Side-chain replacements in a minibinder against a RimI-like acetylase

The target was the ribosomal protein S18 acetylase RimI-like enzyme from Xanthomonadaceae.

Target sequence: MTSIVIRDARHDDAGELARLCTLLAYPVESAAMAMRLAILLASPAHAVMVAASADDDSGLMGMVAAEWRLMIEFGGRAEITALIVDPRARRLGLARRLVDTACDWIRDRGGTDVFVRSNILRPESHAFYPAAGFTLAKTQHVYVRRLAQPAGD

Starting binder sequence: DEEEEEEESESFKQLLSFFRSFVPILMEEAEEKGSFSEEELELLKEVREELDNIDHPFGFTSEERYNFLLKLQSYYEKGNIKELLEAILKILKQ

In silico complex, binder last:
């Protein structure tokens, strides 16, 4: 049996988290990831959990991130904000275990619902999330506006 | 309050844990890219030395840690490496 442990992320996971993000076409430098991770770990509104081999705790096979949002219209809402599984670790049920761990974190905080947003251009998600207990709620456009940067002082 | 002091000590230990992860990454980046000025390299060496010598955590609230890390991220993203290193050094020398 594969022995994989899901645990909270630590500061020294930054390099492997950067690698995982880069594998899925979200390139990030290890220094930038280290700062992102430190901020996330310092925030009670965020959770980052990782999947590591019991034999090689430094190597990561996946991650999940969750956020508790406070929204004007709805109050507290919980969301899974990232879910990454190393392609080499697919078909081990790891994505489902990571999602379940994030749901436990949310439930421990009194959450009764969890949201996830998935890119409609990624067909793998169309089967996974329903099988993991989600129902399709809506489809949305994402708009972006670039803001001018003030002079530095 | 003893519980509050223990939480602050733990929060500072988490900040040190981040520095111990981050500083070697910065050292490697400086070597590979050659993008740090002579002054920035000297500050980085001084940060490393202070980090190696620190032996007792100082009280540091979780809110203070969170806000400090946001400031560091802003410095790093804007390329303000001198300011970033000076902020770290100030914490280590308090």
């Amino acid at each position: 049996m594969t022995s994989i442990v899901i645990r909270d992320a630590r500061h020294d996971d930054a390099g492997e988290l950067a690698r995982l993000c880069t594998l899925l076409a979200y390139p990030v430098e290890s220094a930038a990831m280290a700062m992102r991770l430190a901020i996330l770990l310092a925030s009670p509104a965020h959770a980052v959990m990782v999947a590591a081999s019991a034999d090689d705790d430094s190597g990561l096979m996946g991650m999940v991130a969750a956020e508790w949002r406070l929204m004007i219209e709805f109050g507290g809402r919980a969301e899974i904000t990232a879910l990454i599984v190393d392609p080499r670790a697919r078909r081990l049920g790891l994505a489902r275990r990571l999602v379940d761990t994030a749901c436990d974190w949310i439930r421990d905080r009194g959450g009764t619902d969890v949201f996830v947003r998935s890119n409609i251009l990624r067909p793998e998600s169309h089967a996974f999330y329903p099988a993991a207990g989600f129902t399709l709620a809506k489809t949305q456009h994402v708009y972006v506006r670039r803001l001018a940067q003030p002079a530095g002082d | 309050d003893e519980e509050e002091e223990e939480e602050e000590s733990e929060s500072f230990k988490q900040l040190l844990s981040f520095f111990r992860s981050f500083v070697p990454i910065l050292m490697e980046e400086a070597e590979e890219k050659g993008s740090f000025s002579e002054e920035e390299l000297e500050l980085l060496k001084e940060v490393r030395e202070e980090l190696d010598n620190i032996d007792h955590p100082f009280g540091f609230t979780s809110e203070e840690r969170y806000n400090f890390l946001l400031k560091l991220q802003s410095y790093y993203e804007k390329g303000n490496i001198k300011e970033l290193l000076e902020a770290i050094l100030k914490i280590l020398k308090q």

All structures and binding changes here were computed from predicted interfaces, not measured.

The first mutant, Y66W/L69Y/Q73H, was predicted to bind far less tightly than the starting design, which remained the reference. On the binder's third helix, Y66, L69 and Q73 had all touched target I39, with Y66 also reaching target A42 and S43, and L69 target A38. The mutant could not be placed reliably on the target. Bulkier rings may have crowded this patch, but no single replacement could be blamed.

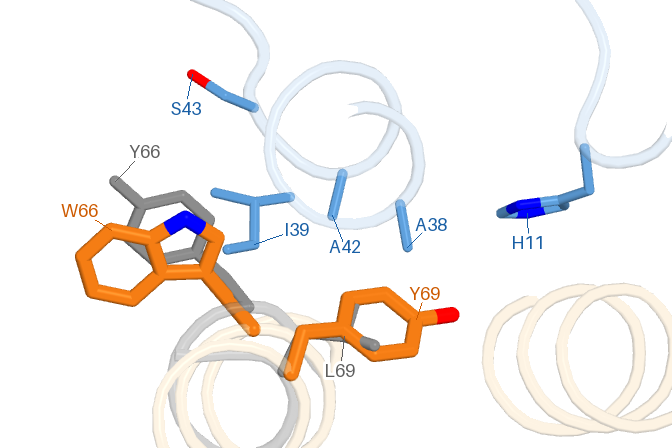
L69Y and Y66W, with old side chains in gray, new ones in orange, and target H11, A38, I39, A42 and S43 in blue. Each close-up shows one of several predicted models, with close polar atoms joined by dashes; a bond that most other predictions lack is treated as absent in the text.

I25A, set against the reference, came out stronger in predicted binding. On the binder's first helix, alanine lay against target S30 and A31 just as isoleucine had. Binder Q14 traded packing for a hydrogen bond to target H11, while binder S17 lost its bond to that histidine. Binder F22 gained contact with target A34, and binder E32 came near the like-charged target E29. The smaller side chain perhaps let the helix settle closer. This mutant became the reference.

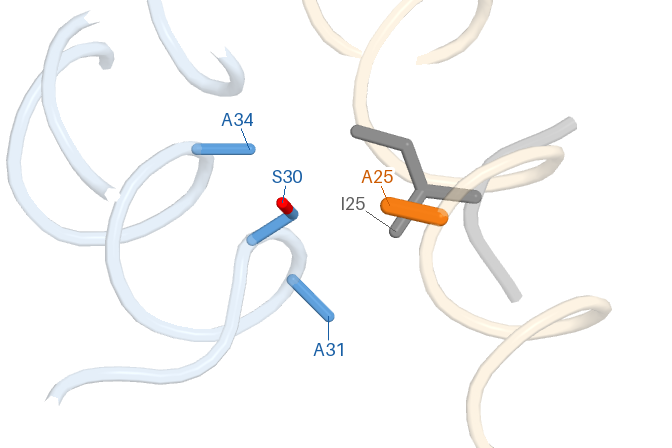
I25A beside target S30, A31 and A34.

When F18I was made, modelled binding fell steeply. Binder F18 had rested among target H11, A34, M35 and A38, a largely nonpolar patch, and with isoleucine no dependable bound arrangement emerged. Isoleucine is also hydrophobic, so the size and flat shape of the ring probably mattered.

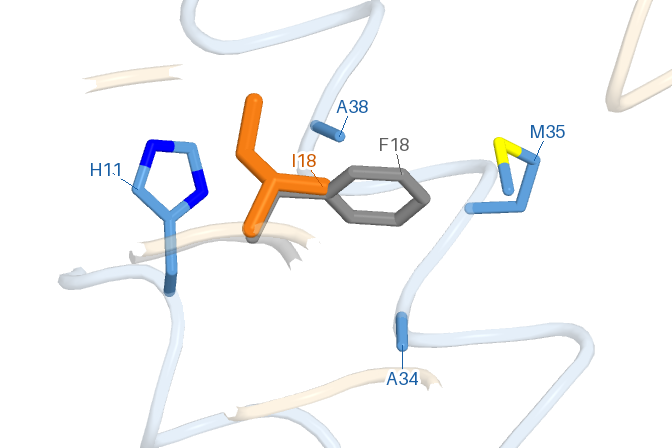
F18I among target H11, A34, M35 and A38.

The predicted interaction of F18L/K33R/L72N lost much of the reference's strength. Besides F18, the replacements removed binder L72, which lay against target M35, and binder K33, which only grazed target E29. The mutant's position on the target was uncertain. Poorer nonpolar packing around target M35 was a plausible cause, though the three effects could not be separated.

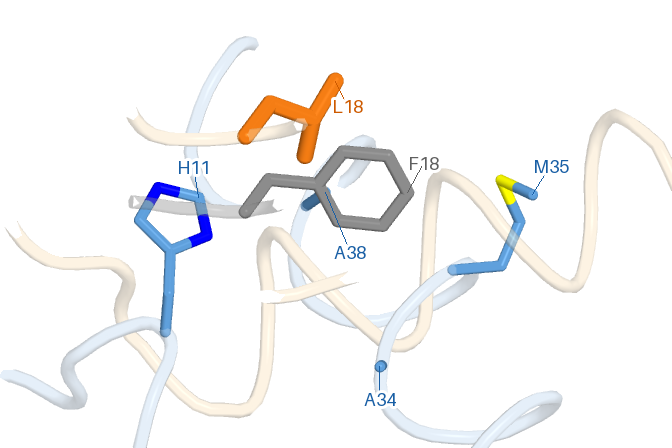
F18L, laid onto the earlier design's pose, with target H11, A34, M35 and A38.

The S21T mutant was expected to bind about as tightly as the reference, and was not carried forward. Binder S21 had touched target H11 and hydrogen-bonded to its backbone. Threonine kept the contact without the bond, suggesting that the bond was dispensable or that the added methyl group made up for it.

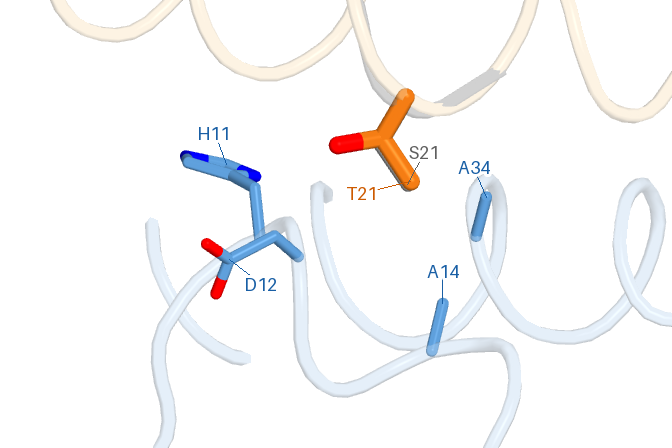
S21T near target H11, D12, A14 and A34.

Compared with the reference, S17V was predicted to be weaker. Valine sat against target H11 as serine had, but binder Q14 lost its hydrogen bonding to that histidine, and binder R65 lost contact with target A42. Valine branches close to the backbone and may have nudged the binder out of position.

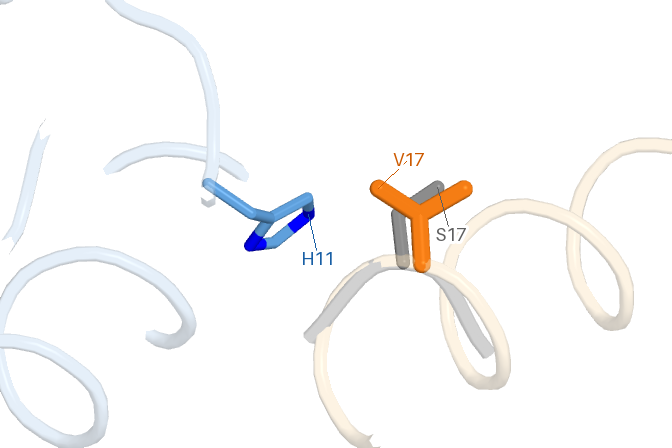
S17V next to target H11.

With F18Q/Y66F/L84K, computed binding dropped sharply. The mutant put a polar amide where binder F18 had packed, removed the hydroxyl of binder Y66 near target I39, A42 and S43, and placed a charge at binder position 84, previously in faint contact with target M35. No trustworthy complex was obtained. Loss of the F18 ring could have sufficed, given F18I, but the other replacements may have contributed.

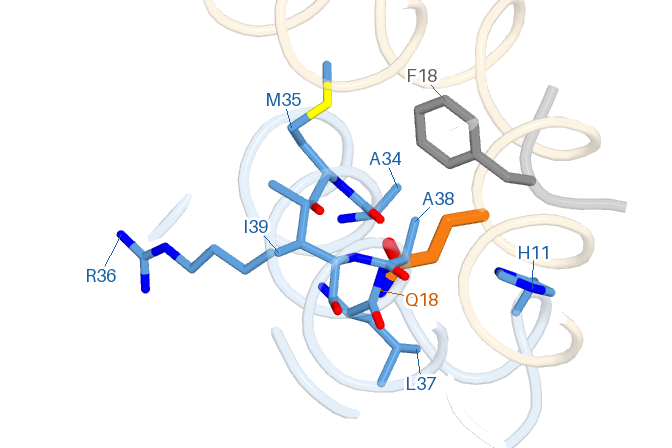
F18Q, superimposed on the earlier design's pose, with target H11 and A34 through I39.

The modelled interaction of D1S/F60I/R65Y gained strength over the reference. Binder positions 1 and 60 lay in loops and made no lasting contact with the target before or after. On the third helix, Y65 rested on target A42 as arginine had, while binder Q14 lost a backbone hydrogen bond to target H11. A ring may suit the alanine's methyl group better than a flexible, charged side chain, but the contacts did not show which replacement helped. All three joined I25A in the new reference.

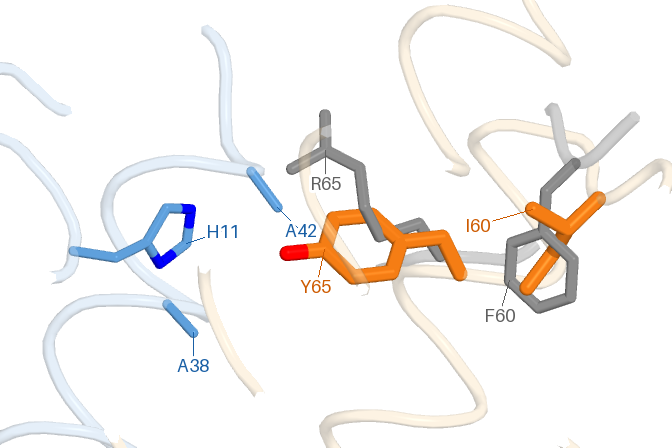
R65Y and F60I, shown with target H11, A38 and A42.

The F18K mutant was predicted to bind far less tightly than this reference, and it had no well-defined placement. Lysine would bring a charge to target A34, M35 and A38, none of which could neutralize it, and probably could not reproduce the ring's packing.

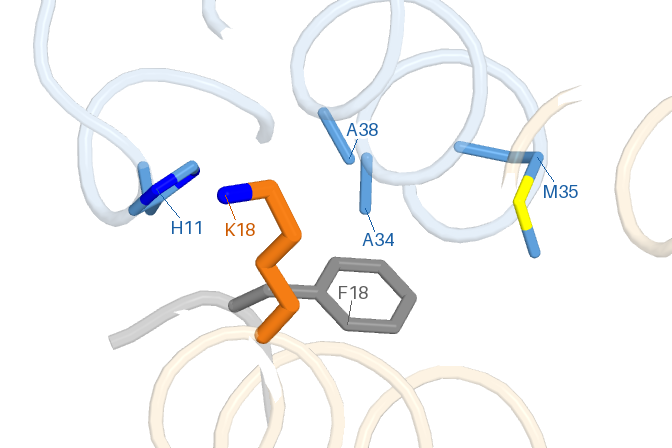
F18K with target H11, A34, M35 and A38.

Against the reference, L72E was much weaker in computed binding. Binder L72 had leaned on target M35, and the mutant gave no reliable complex to inspect. Burying a carboxylate against methionine means shedding water with little in return, a likely reason for the loss.

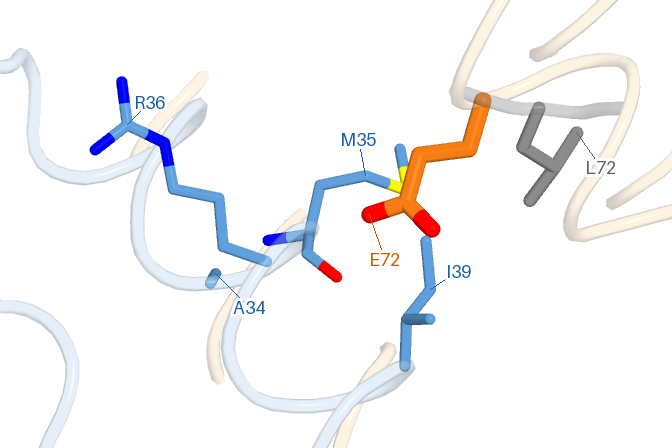
L72E, overlaid on the earlier design's pose, with target A34, M35, R36 and I39.

When Q14R/F18Y/K33P was introduced, predicted binding went far down. Binder R14 made a backbone hydrogen bond with target H11 in place of the glutamine's bond. Binder Y18 made one too, and still touched target H11, M35 and A38, but no longer A34. Binder P33 lacked the lysine's marginal contact with target E29.

Elsewhere, binder S17 gained a hydrogen bond to target H11, and binder E32 moved away from target E29. Binder L72 lost target M35, while binder Y76 picked it up but lost a bond to the backbone of target A32. The new hydrogen bonds evidently did not cover the cost, which may have come from fitting the tyrosine hydroxyl or from proline distorting the first helix.

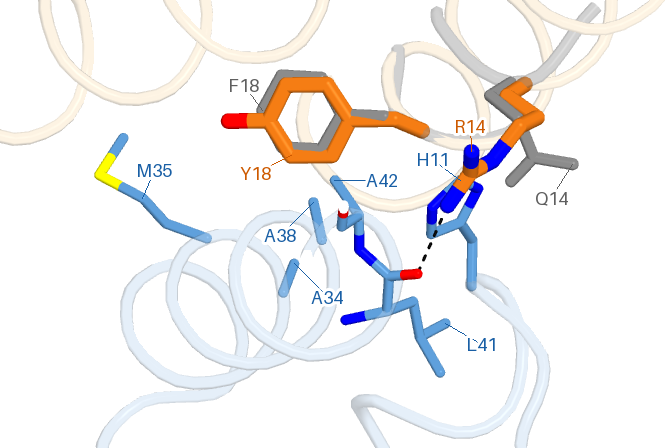
F18Y and Q14R with target H11, A34, M35, A38, L41 and A42.

The interaction made by L69Y lost a great deal of predicted strength against the reference. Leucine had touched target A38 and I39, whereas tyrosine touched target A38 and A42. The larger ring apparently could not take leucine's place against target I39, which may also have hurt the first mutant.

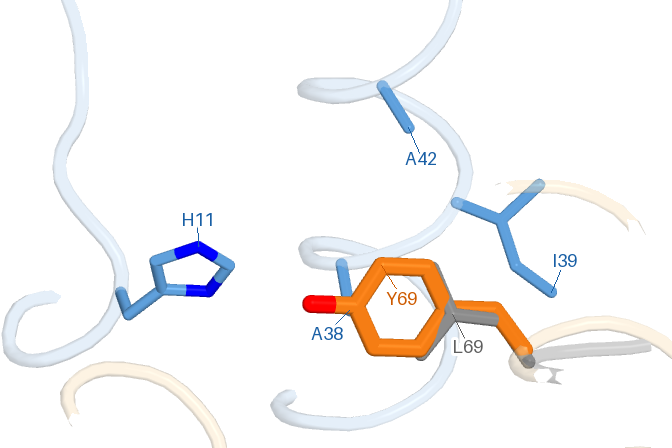
L69Y with target H11, A38, I39 and A42.

The S21L mutant was computed to bind less tightly than the reference. Leucine touched target H11 and D12 but could not make serine's hydrogen bond. Binder F18 lost contact with target H11, and binder Y76 lost its bond to target A32. Target E29 gained a salt bridge with binder K33 but also came near the binder's own E29. Since threonine had given up the serine's bond without evident cost, leucine's bulk was the likelier problem.

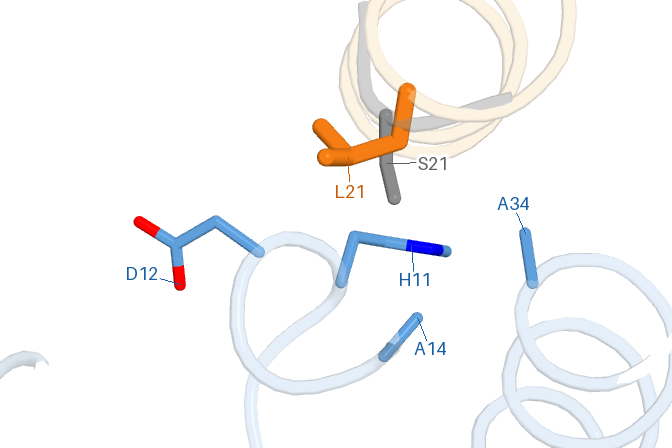
S21L near target H11, D12, A14 and A34.

Relative to the reference, L69V was weaker in the prediction. Valine still touched target A38 and I39, and binder K33 gained a salt bridge with target E29, so the contacts alone did not explain the loss. The shorter side chain may have filled the space less well or suited the helix less.

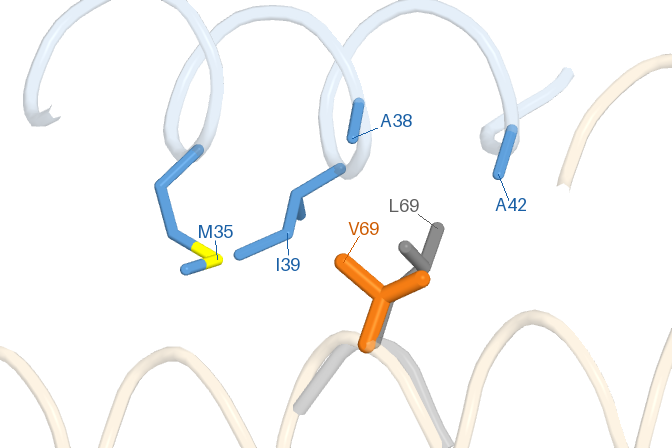
L69V beside target M35, A38, I39 and A42.

With F18D, expected binding fell far below that of the reference, and no convincing bound structure was found. Short, charged aspartate presumably could not cover target H11, A34, M35 and A38 as the ring had.

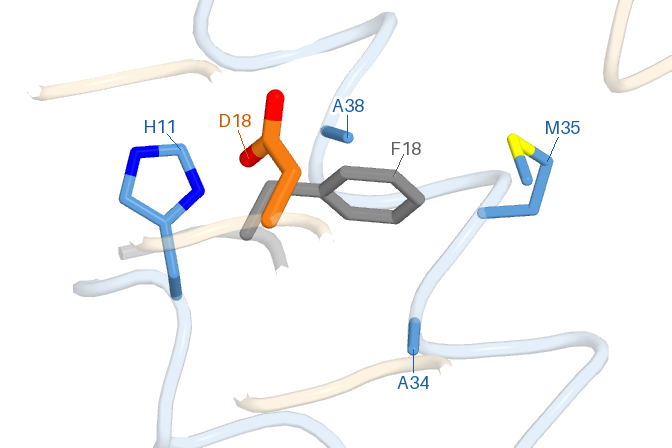
F18D among target H11, A34, M35 and A38.

The best design overall carried D1S/I25A/F60I/R65Y. It was predicted to bind far better than the starting design, with a confidently modelled interface.

Final binder sequence: SEEEEEEESESFKQLLSFFRSFVPALMEEAEEKGSFSEEELELLKEVREELDNIDHPFGITSEEYYNFLLKLQSYYEKGNIKELLEAILKILKQ

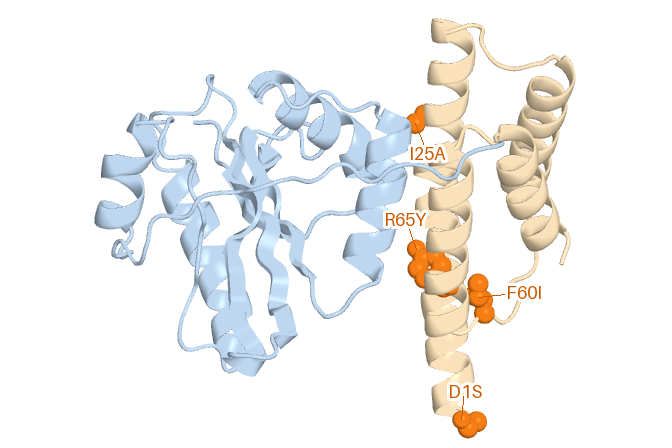
The whole final complex, with the target pale blue, the binder pale orange, and side chains that differ from the start as orange spheres.

Taken together, the predictions favored a binder whose first and third helices covered the nonpolar stripe of target A31, A34, M35, A38, I39 and A42. At its centre they favored phenylalanine at binder position 18 and leucines at 69 and 72. Binder F22, Y66, L70, Q73 and Y76 completed this surface, though none was tested alone. Alanine was preferred to isoleucine at binder position 25, facing target S30 and A31, while Y65 was supported only together with the two loop replacements.

Around target H11, where binder Q14 supplied a hydrogen bond, the predictions favored small polar side chains on the binder: serine at 17, and serine or threonine at 21. The replacements to avoid were valine at 17, leucine at 21, a charge at 72, either tyrosine or valine at 69, and any of those tried for the phenylalanine at 18.